# Fitting a minibinder to a dehydratase

A glutamate projects from a helix on this target, a charged side chain with alanine, leucine and valine for neighbors. The protein is beta-hydroxyacyl-ACP dehydratase from Actinomycetes, and an 89-residue minibinder is modeled across that helix and the nearby loops and strands.

Target: MTTTTTTTTSYDTPALLNLLPHRPPILMIDRLEVAEDGSSATGYKSIGIDEPCFQETEATGSKAYPHALIVESLGQAAAALWLHREAGSPEAAGTLYFAKAEGVTFLRDVFPGDELVHEIRFDRSIRGTAFMSGRTLLNGEQVTVVESIIAAAR

Starting binder: MSLKEEVRKAFRDAIKSGDLKKLRKEVKKLLKKLKKEAKKSKNKKEFDEVAEYFEEAFEFLYNNVNLTAEDLAKFVFYFFSKLLKLIDK

Here is the predicted structure of the unmutated complex.
Amino acid sequence: MTTTTTTTTSYDTPALLNLLPHRPPILMIDRLEVAEDGSSATGYKSIGIDEPCFQETEATGSKAYPHALIVESLGQAAAALWLHREAGSPEAAGTLYFAKAEGVTFLRDVFPGDELVHEIRFDRSIRGTAFMSGRTLLNGEQVTVVESIIAAAR
Amino acid sequence: MSLKEEVRKAFRDAIKSGDLKKLRKEVKKLLKKLKKEAKKSKNKKEFDEVAEYFEEAFEFLYNNVNLTAEDLAKFVFYFFSKLLKLIDK
Repeated sequence: MTTTTTTTTSYDTPALLNLLPHRPPILMIDRLEVAEDGSSATGYKSIGIDEPCFQETEATGSKAYPHALIVESLGQAAAALWLHREAGSPEAAGTLYFAKAEGVTFLRDVFPGDELVHEIRFDRSIRGTAFMSGRTLLNGEQVTVVESIIAAAR
Repeated sequence: MSLKEEVRKAFRDAIKSGDLKKLRKEVKKLLKKLKKEAKKSKNKKEFDEVAEYFEEAFEFLYNNVNLTAEDLAKFVFYFFSKLLKLIDK
């Protein structure tokens, strides 16, 4: 059988708030779909015209959604995948943090009304350190690539 | 000058100059002022959570991602808008 239907684990907004440690003060993904084997996740973020980055900031130059926020949104999807994989671990009480990112590339601007699709892959875990990678798509085209993401507990 | 006006001024100055190191210095200075104001806030617990998240995310972005001053300043304003609202209530 070349293609089978697989069951994903879906996290809506309330589920994401319960999953992420200390409930991030600003959630930057709307929902997450995690592959059945936990090897990957897809996070979704609709960019609202009402977001603070567009309202109280002087409009100087670009009206694009800031690159920093794309990366932060992608990072939350990566954190959610990591924490999903750690669910049910009796000793998983540490605080997750991002130690490093490498190969971060921004390919095109995105704007209010766009839906960002973050694709996260889990590579491996070594002594509480997770190695992941990600990219953000808009309408199927890459807009951001993160070649390596290193996250750790504690 | 109000703290909100100081934040906006620092934001505009960073964009104009393109100086990331200056932006980081101003962010630390302004965050210290925000924390001082938050000591009296009924939302101090939430303020501290937002501030801690922001500090970790900002330092990660500053050290790991090639961003323009404008990109990073907009990230700062995103969180400082939240922090300012928590001080007022």

All structures and binding effects here are computed, and none has been tested experimentally. Each step mutates the template, meaning the best binder so far, which changes only when a variant beats it.

## The loop between helices 3 and 4, and its flanks

Step 1 puts isoleucine in place of Leu67, a loop residue touching the target's His67, Ala68 and Phe106, and glycine in place of Tyr78, which covers target Ile26, Met28, Pro52, Cys53 and Leu69 from helix 4. Here's my read: probably a large loss in affinity. Isoleucine keeps only Ala68 and glycine makes almost no contact, so lost packing at either site could be responsible.

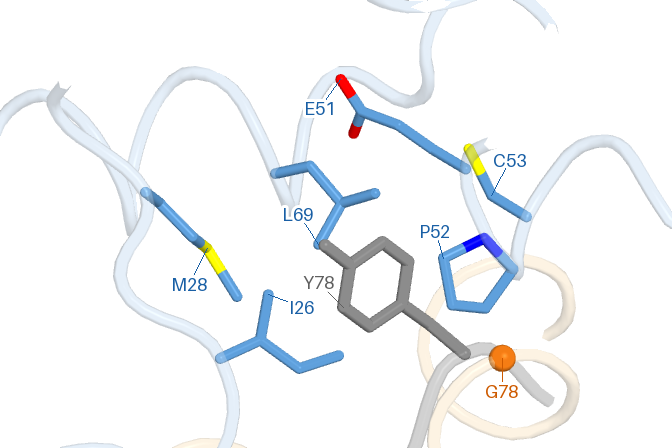
Glycine in place of Tyr78 near target Ile26, Pro52 and Leu69, with the old side chain gray, the new residue orange and the target blue. Throughout, dashed lines are the polar contacts of just the one model drawn; a bond that most other predictions lack is treated as absent in the text.

Step 2 tries glycine in place of Glu49 and leucine in place of Ala57, helix 3 residues that graze target Pro25 and Glu72, respectively. Note on this pair: predicted binding goes down. Leucine presses on Glu72, which the binder's Phe75 stops touching. It may crowd that charged group, or glycine may loosen the helix.

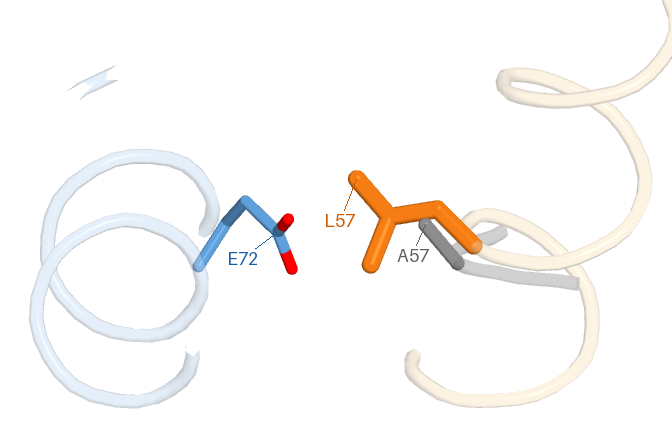
Leucine in place of Ala57, beside target Glu72.

Step 3 has tyrosine in place of Leu67 and leucine in place of Val65, its loop neighbor, which nestles against target Val71, Val104 and Phe106. Carrying both, the binder is predicted to be badly impaired. Tyrosine adds Val71 to the old contacts, but Leu65 finds no stable partner, suggesting little room for extra bulk.

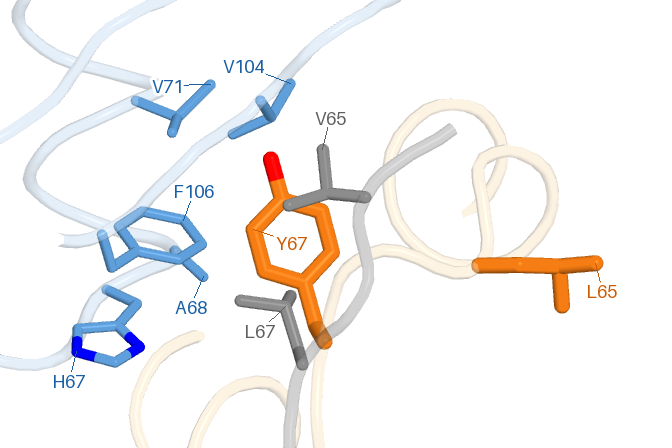
Tyrosine in place of Leu67 and leucine in place of Val65, with target His67, Val71 and Phe106.

Step 4 pairs isoleucine in place of Leu67 with threonine in place of Arg8, which brushes target Glu56 from helix 1. Modeling suggests the binder loses much of its affinity. Threonine still brushes Glu56, while isoleucine again gives up His67 and Phe106. Its branch near the backbone may fit poorly, though neither step isolates it.

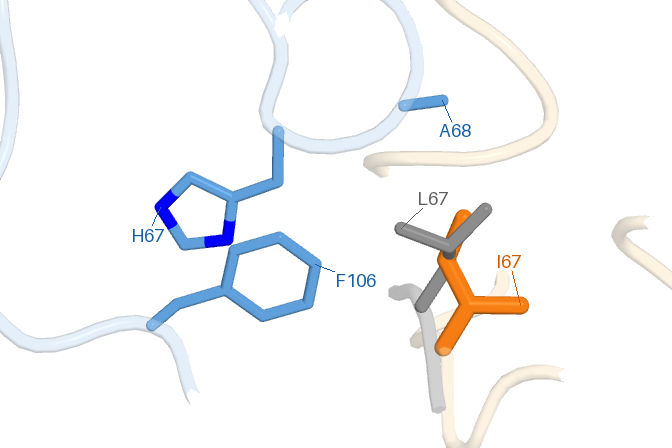
Isoleucine in place of Leu67, with target His67, Ala68 and Phe106.

Step 5 uses tyrosine in place of both Val65 and Lys74. The lysine, on helix 4, hydrogen-bonds to the target's Ser62 backbone and leans on Pro66. My read is a probable steep drop in affinity. The complex has no reliable modeled arrangement, so contacts cannot explain the result.

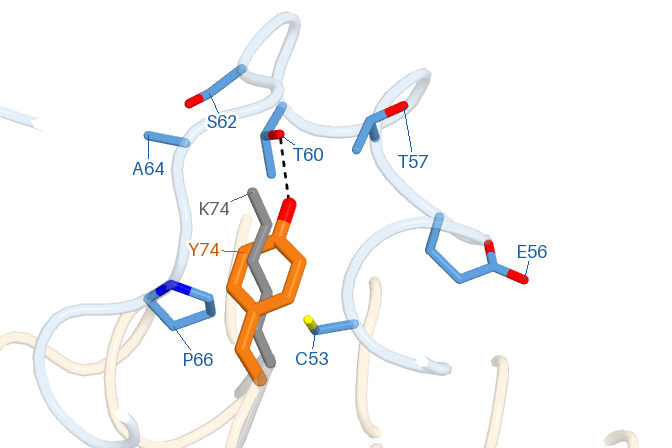
Tyrosine in place of Lys74, with target Ser62 and Pro66.

## Helix 1 and the far end of helix 4

Step 6 brings tyrosine in place of Phe11, which has no lasting target contact, and leucine in place of Phe79, which rests on target Ile26 and Met28. A note on these: computed binding falls. Tyr11 just reaches target Thr60 and Leu79 only skims Ile26, so thinner cover on that hydrophobic patch is a plausible cause.

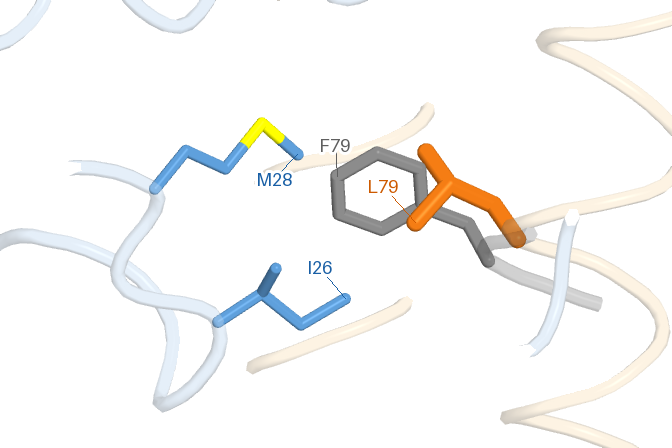
Leucine in place of Phe79, near target Ile26 and Met28.

Step 7 puts glutamine in place of Arg8 and serine in place of Ala57, altering the light touches on target Glu56 and Glu72. With these mutations, the binder is about unchanged in predicted binding. Gln8 loses contact and Ser57 hydrogen-bonds to Glu72. Both effects may be small, or they may cancel.

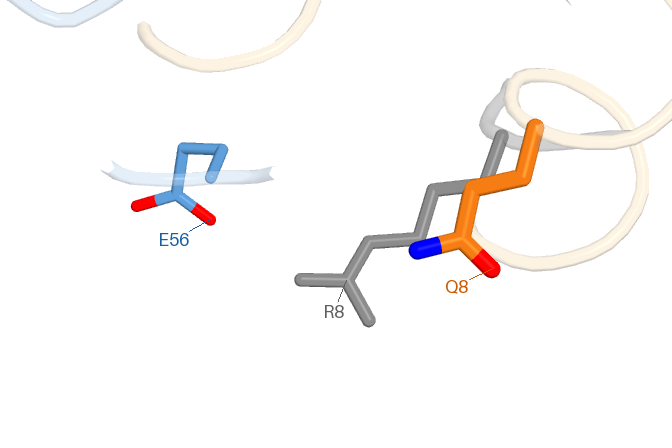
Glutamine in place of Arg8, near target Glu56.

Step 8 is isoleucine in place of Lys82, which lies against target Ile26. Modeling suggests the binder retains its affinity. Isoleucine settles on target Pro25 instead, apparently an even trade.

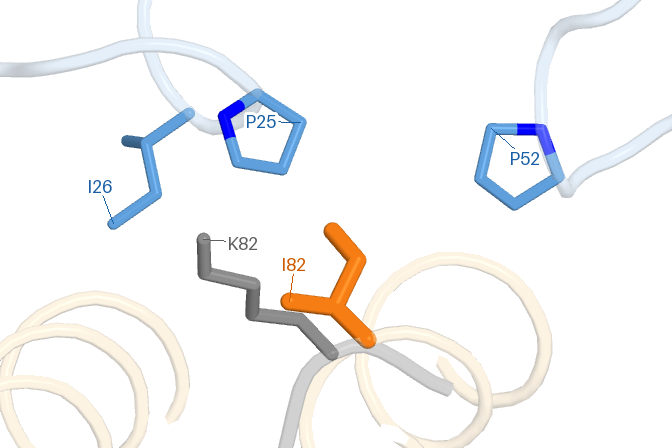
Isoleucine in place of Lys82, with target Pro25 and Ile26.

Step 9 tries valine in place of Phe11, a residue without a regular target partner. Here's my read: probably no real difference. Valine grazes target Ala59, and gains elsewhere in the interface may offset losses such as binder Asn64's hydrogen bond.

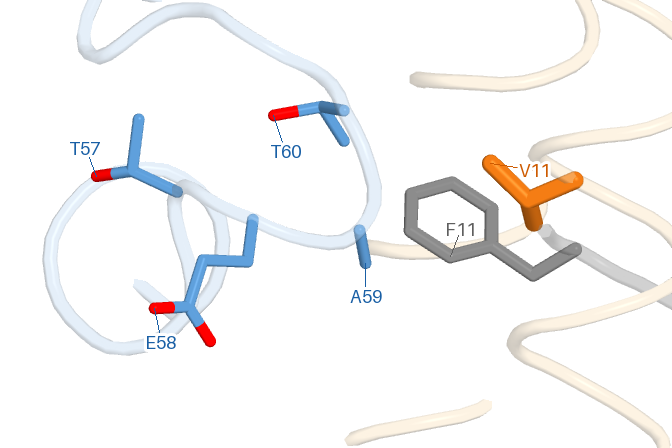
Valine in place of Phe11, near target Ala59 and Thr60.

Step 10 puts glutamine in place of Tyr78, the ring spanning target Ile26, Met28, Pro52, Cys53 and Leu69. Note on this mutation: predicted binding goes up. Glutamine still fits against Pro52 and Leu69, and hydrogen-bonds to target Glu51 and the Cys53 backbone. Its amide seems to satisfy polar groups that neither tyrosine nor glycine engages. The template now carries Gln78.

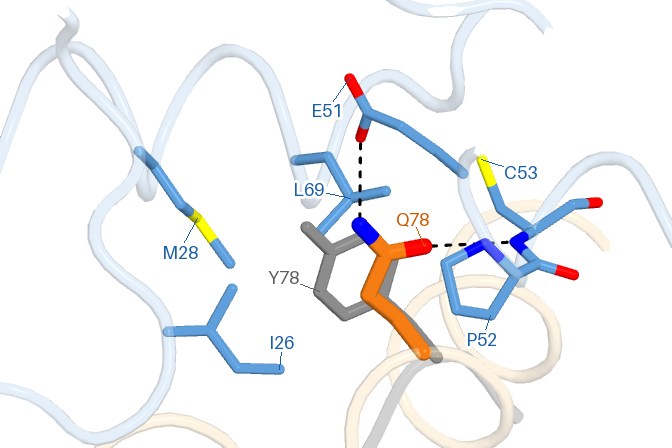
Glutamine in place of Tyr78, with target Glu51, Pro52, Cys53 and Leu69.

Step 11 combines histidine in place of Phe11, which now touches target Glu56, with isoleucine in place of Lys82, still on Ile26. Carrying the pair, the binder is expected to bind much like the template. Histidine keeps Glu56 and isoleucine again moves to Pro25, suggesting both positions are tolerant.

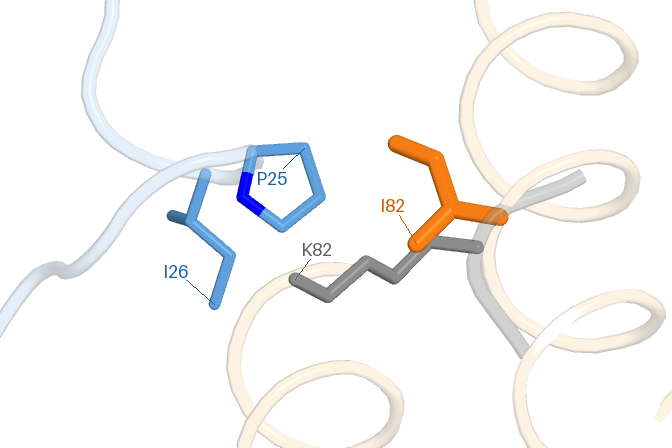
Isoleucine in place of Lys82, beside target Pro25 and Ile26.

## Across the central helices and their linking loop

Step 12 has tyrosine in place of Val50, which meets target Pro25 from helix 3, and valine in place of Lys74, the partner of Ser62 and Pro66. Modeling suggests the binder loses affinity. Tyrosine keeps Pro25 and valine touches Cys53 and Pro66, but the hydrogen bonds to Ser62 and from Gln78 to Glu51 disappear, which may explain the cost.

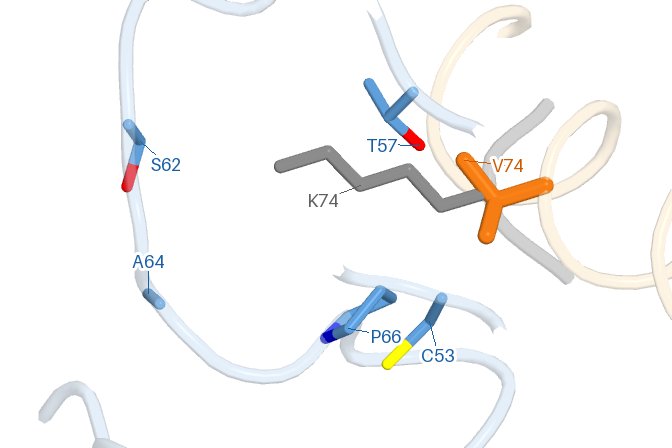
Valine in place of Lys74, with target Cys53, Ser62 and Pro66.

Step 13 tries methionine in place of Val65, in its hydrophobic niche, and glutamine in place of Glu70, which skims target Ser62 from helix 4. My read: probably far weaker binding. Gln70 reaches target Thr60, while methionine holds Val71 and Val104 but misses Phe106. Every larger residue tried at 65 accompanies a large predicted loss, hinting at a tight fit, though always alongside another mutation.

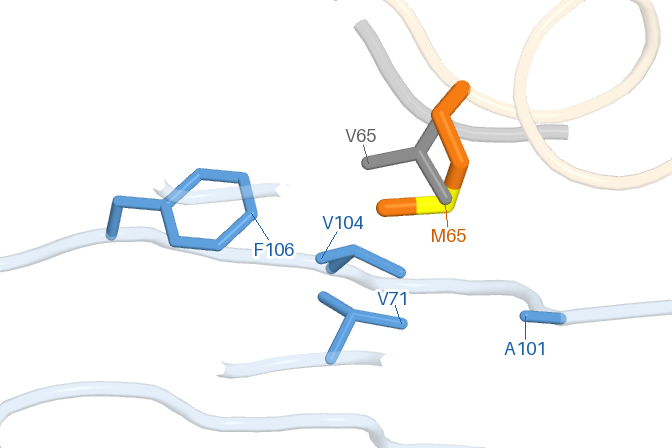
Methionine in place of Val65, with target Val71, Val104 and Phe106.

Step 14 is tyrosine alone in place of Leu67, against target His67, Ala68 and Phe106. Note on this one: computed binding goes down. The ring keeps those partners and reaches target Val71, which binder Val65 loses. It seems to gain its contact at a neighbor's expense.

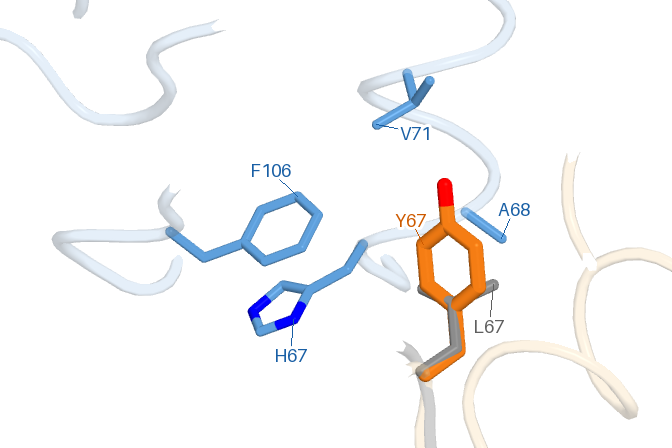
Tyrosine in place of Leu67, with target His67, Ala68, Val71 and Phe106.

Step 15 puts methionine in place of Ala57, barely in reach of target Glu72, and leucine in place of Phe77, which lies on target Pro52 and Glu56 from helix 4. Carrying both, the binder is predicted to improve on the template. Leucine keeps Glu56, methionine reaches target Phe98, and the binder's own Glu56 gains a salt bridge to target Arg23. A flexible side chain may find the aromatic surface that leucine and serine at 57 miss, but credit belongs to the pair. Both join the template.

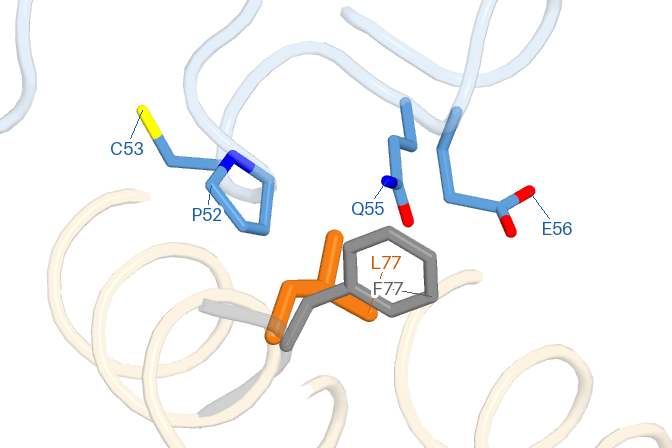
Leucine in place of Phe77, with target Pro52 and Glu56.

Step 16 uses valine in place of Leu61, the helix 3 contact for target Val71, and proline in place of Phe75, which covers target Ala68, Leu69 and Glu72 from helix 4. Modeling suggests a large loss of affinity. Valine shifts to Ala68, and proline touches Pro66 and Leu69. Both shrink central side chains, and proline probably strains its helix too.

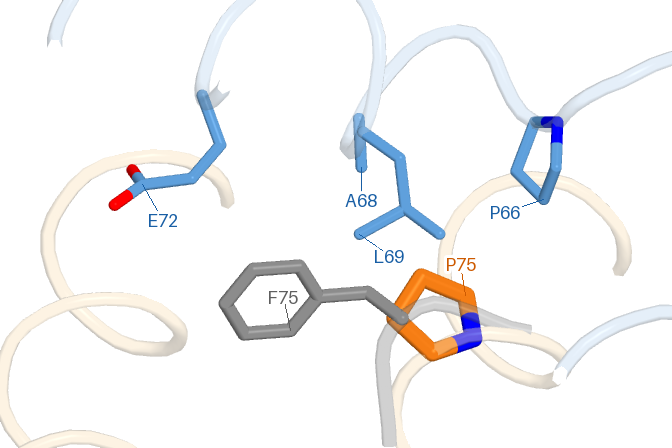
Proline in place of Phe75, with target Pro66, Ala68, Leu69 and Glu72.

Step 17 brings glutamate in place of Tyr53 and lysine in place of the binder's Glu56, both on helix 3. The tyrosine lies along target Arg23, Pro24 and Pro25 and hydrogen-bonds to Glu72, while Glu56 forms salt bridges with target Arg23 and Arg154. Here's my read: probably a loss in affinity. Glu53 keeps only Pro25, and Lys56 sits near the like-charged Arg154, so lost packing and repulsion may both contribute.

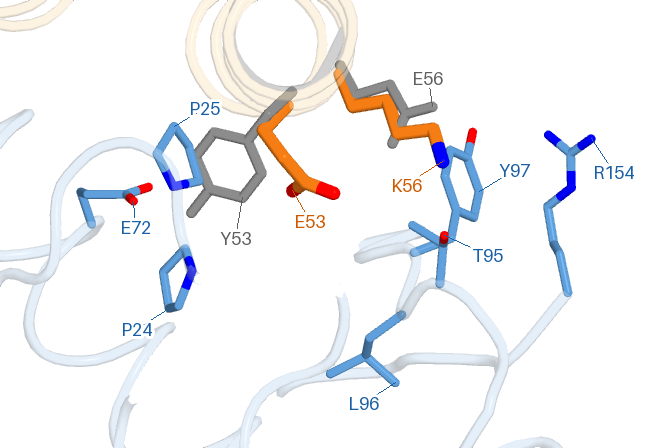
Glutamate in place of Tyr53 and lysine in place of Glu56, with target Pro25, Glu72 and Arg154.

## The whole interface

The best design comes from step 15 and carries Met57, Leu77 and Gln78. It is predicted to bind far better than the starting binder, with a confidently modeled interface.

Final binder: MSLKEEVRKAFRDAIKSGDLKKLRKEVKKLLKKLKKEAKKSKNKKEFDEVAEYFEEMFEFLYNNVNLTAEDLAKFVLQFFSKLLKLIDK

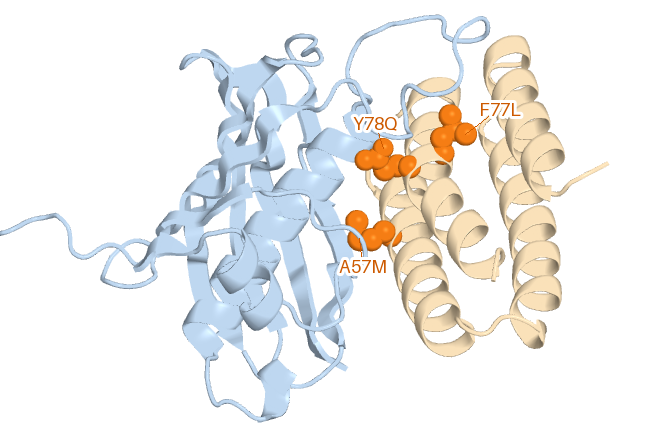
The final complex, with the target pale blue, the binder pale orange and side chains that differ from the start as orange spheres.

The predictions favor a closely fitted hydrophobic center: binder Val65 and Leu67 against target Phe106, with Leu61 and Phe75 on the target's helix. Beside it, Phe79 covers target Ile26, and Met57, favored together with Leu77, reaches target Phe98. Binder Phe60, Asn64 and Asp71 also make contacts but are never varied.

Around that center, the models prefer matched polar groups: Gln78 for target Glu51 and the Cys53 backbone, Lys74 for the Ser62 backbone, Tyr53 for Glu72, and an acid at binder position 56 for the target's arginines. Positions 11 and 82 look more forgiving. Though much of the evidence comes from paired mutations, the predictions argue against enlarging or reshaping the residues at 65 and 67, putting glycine or proline in the contacting helices, and aiming a positive charge at target Arg154.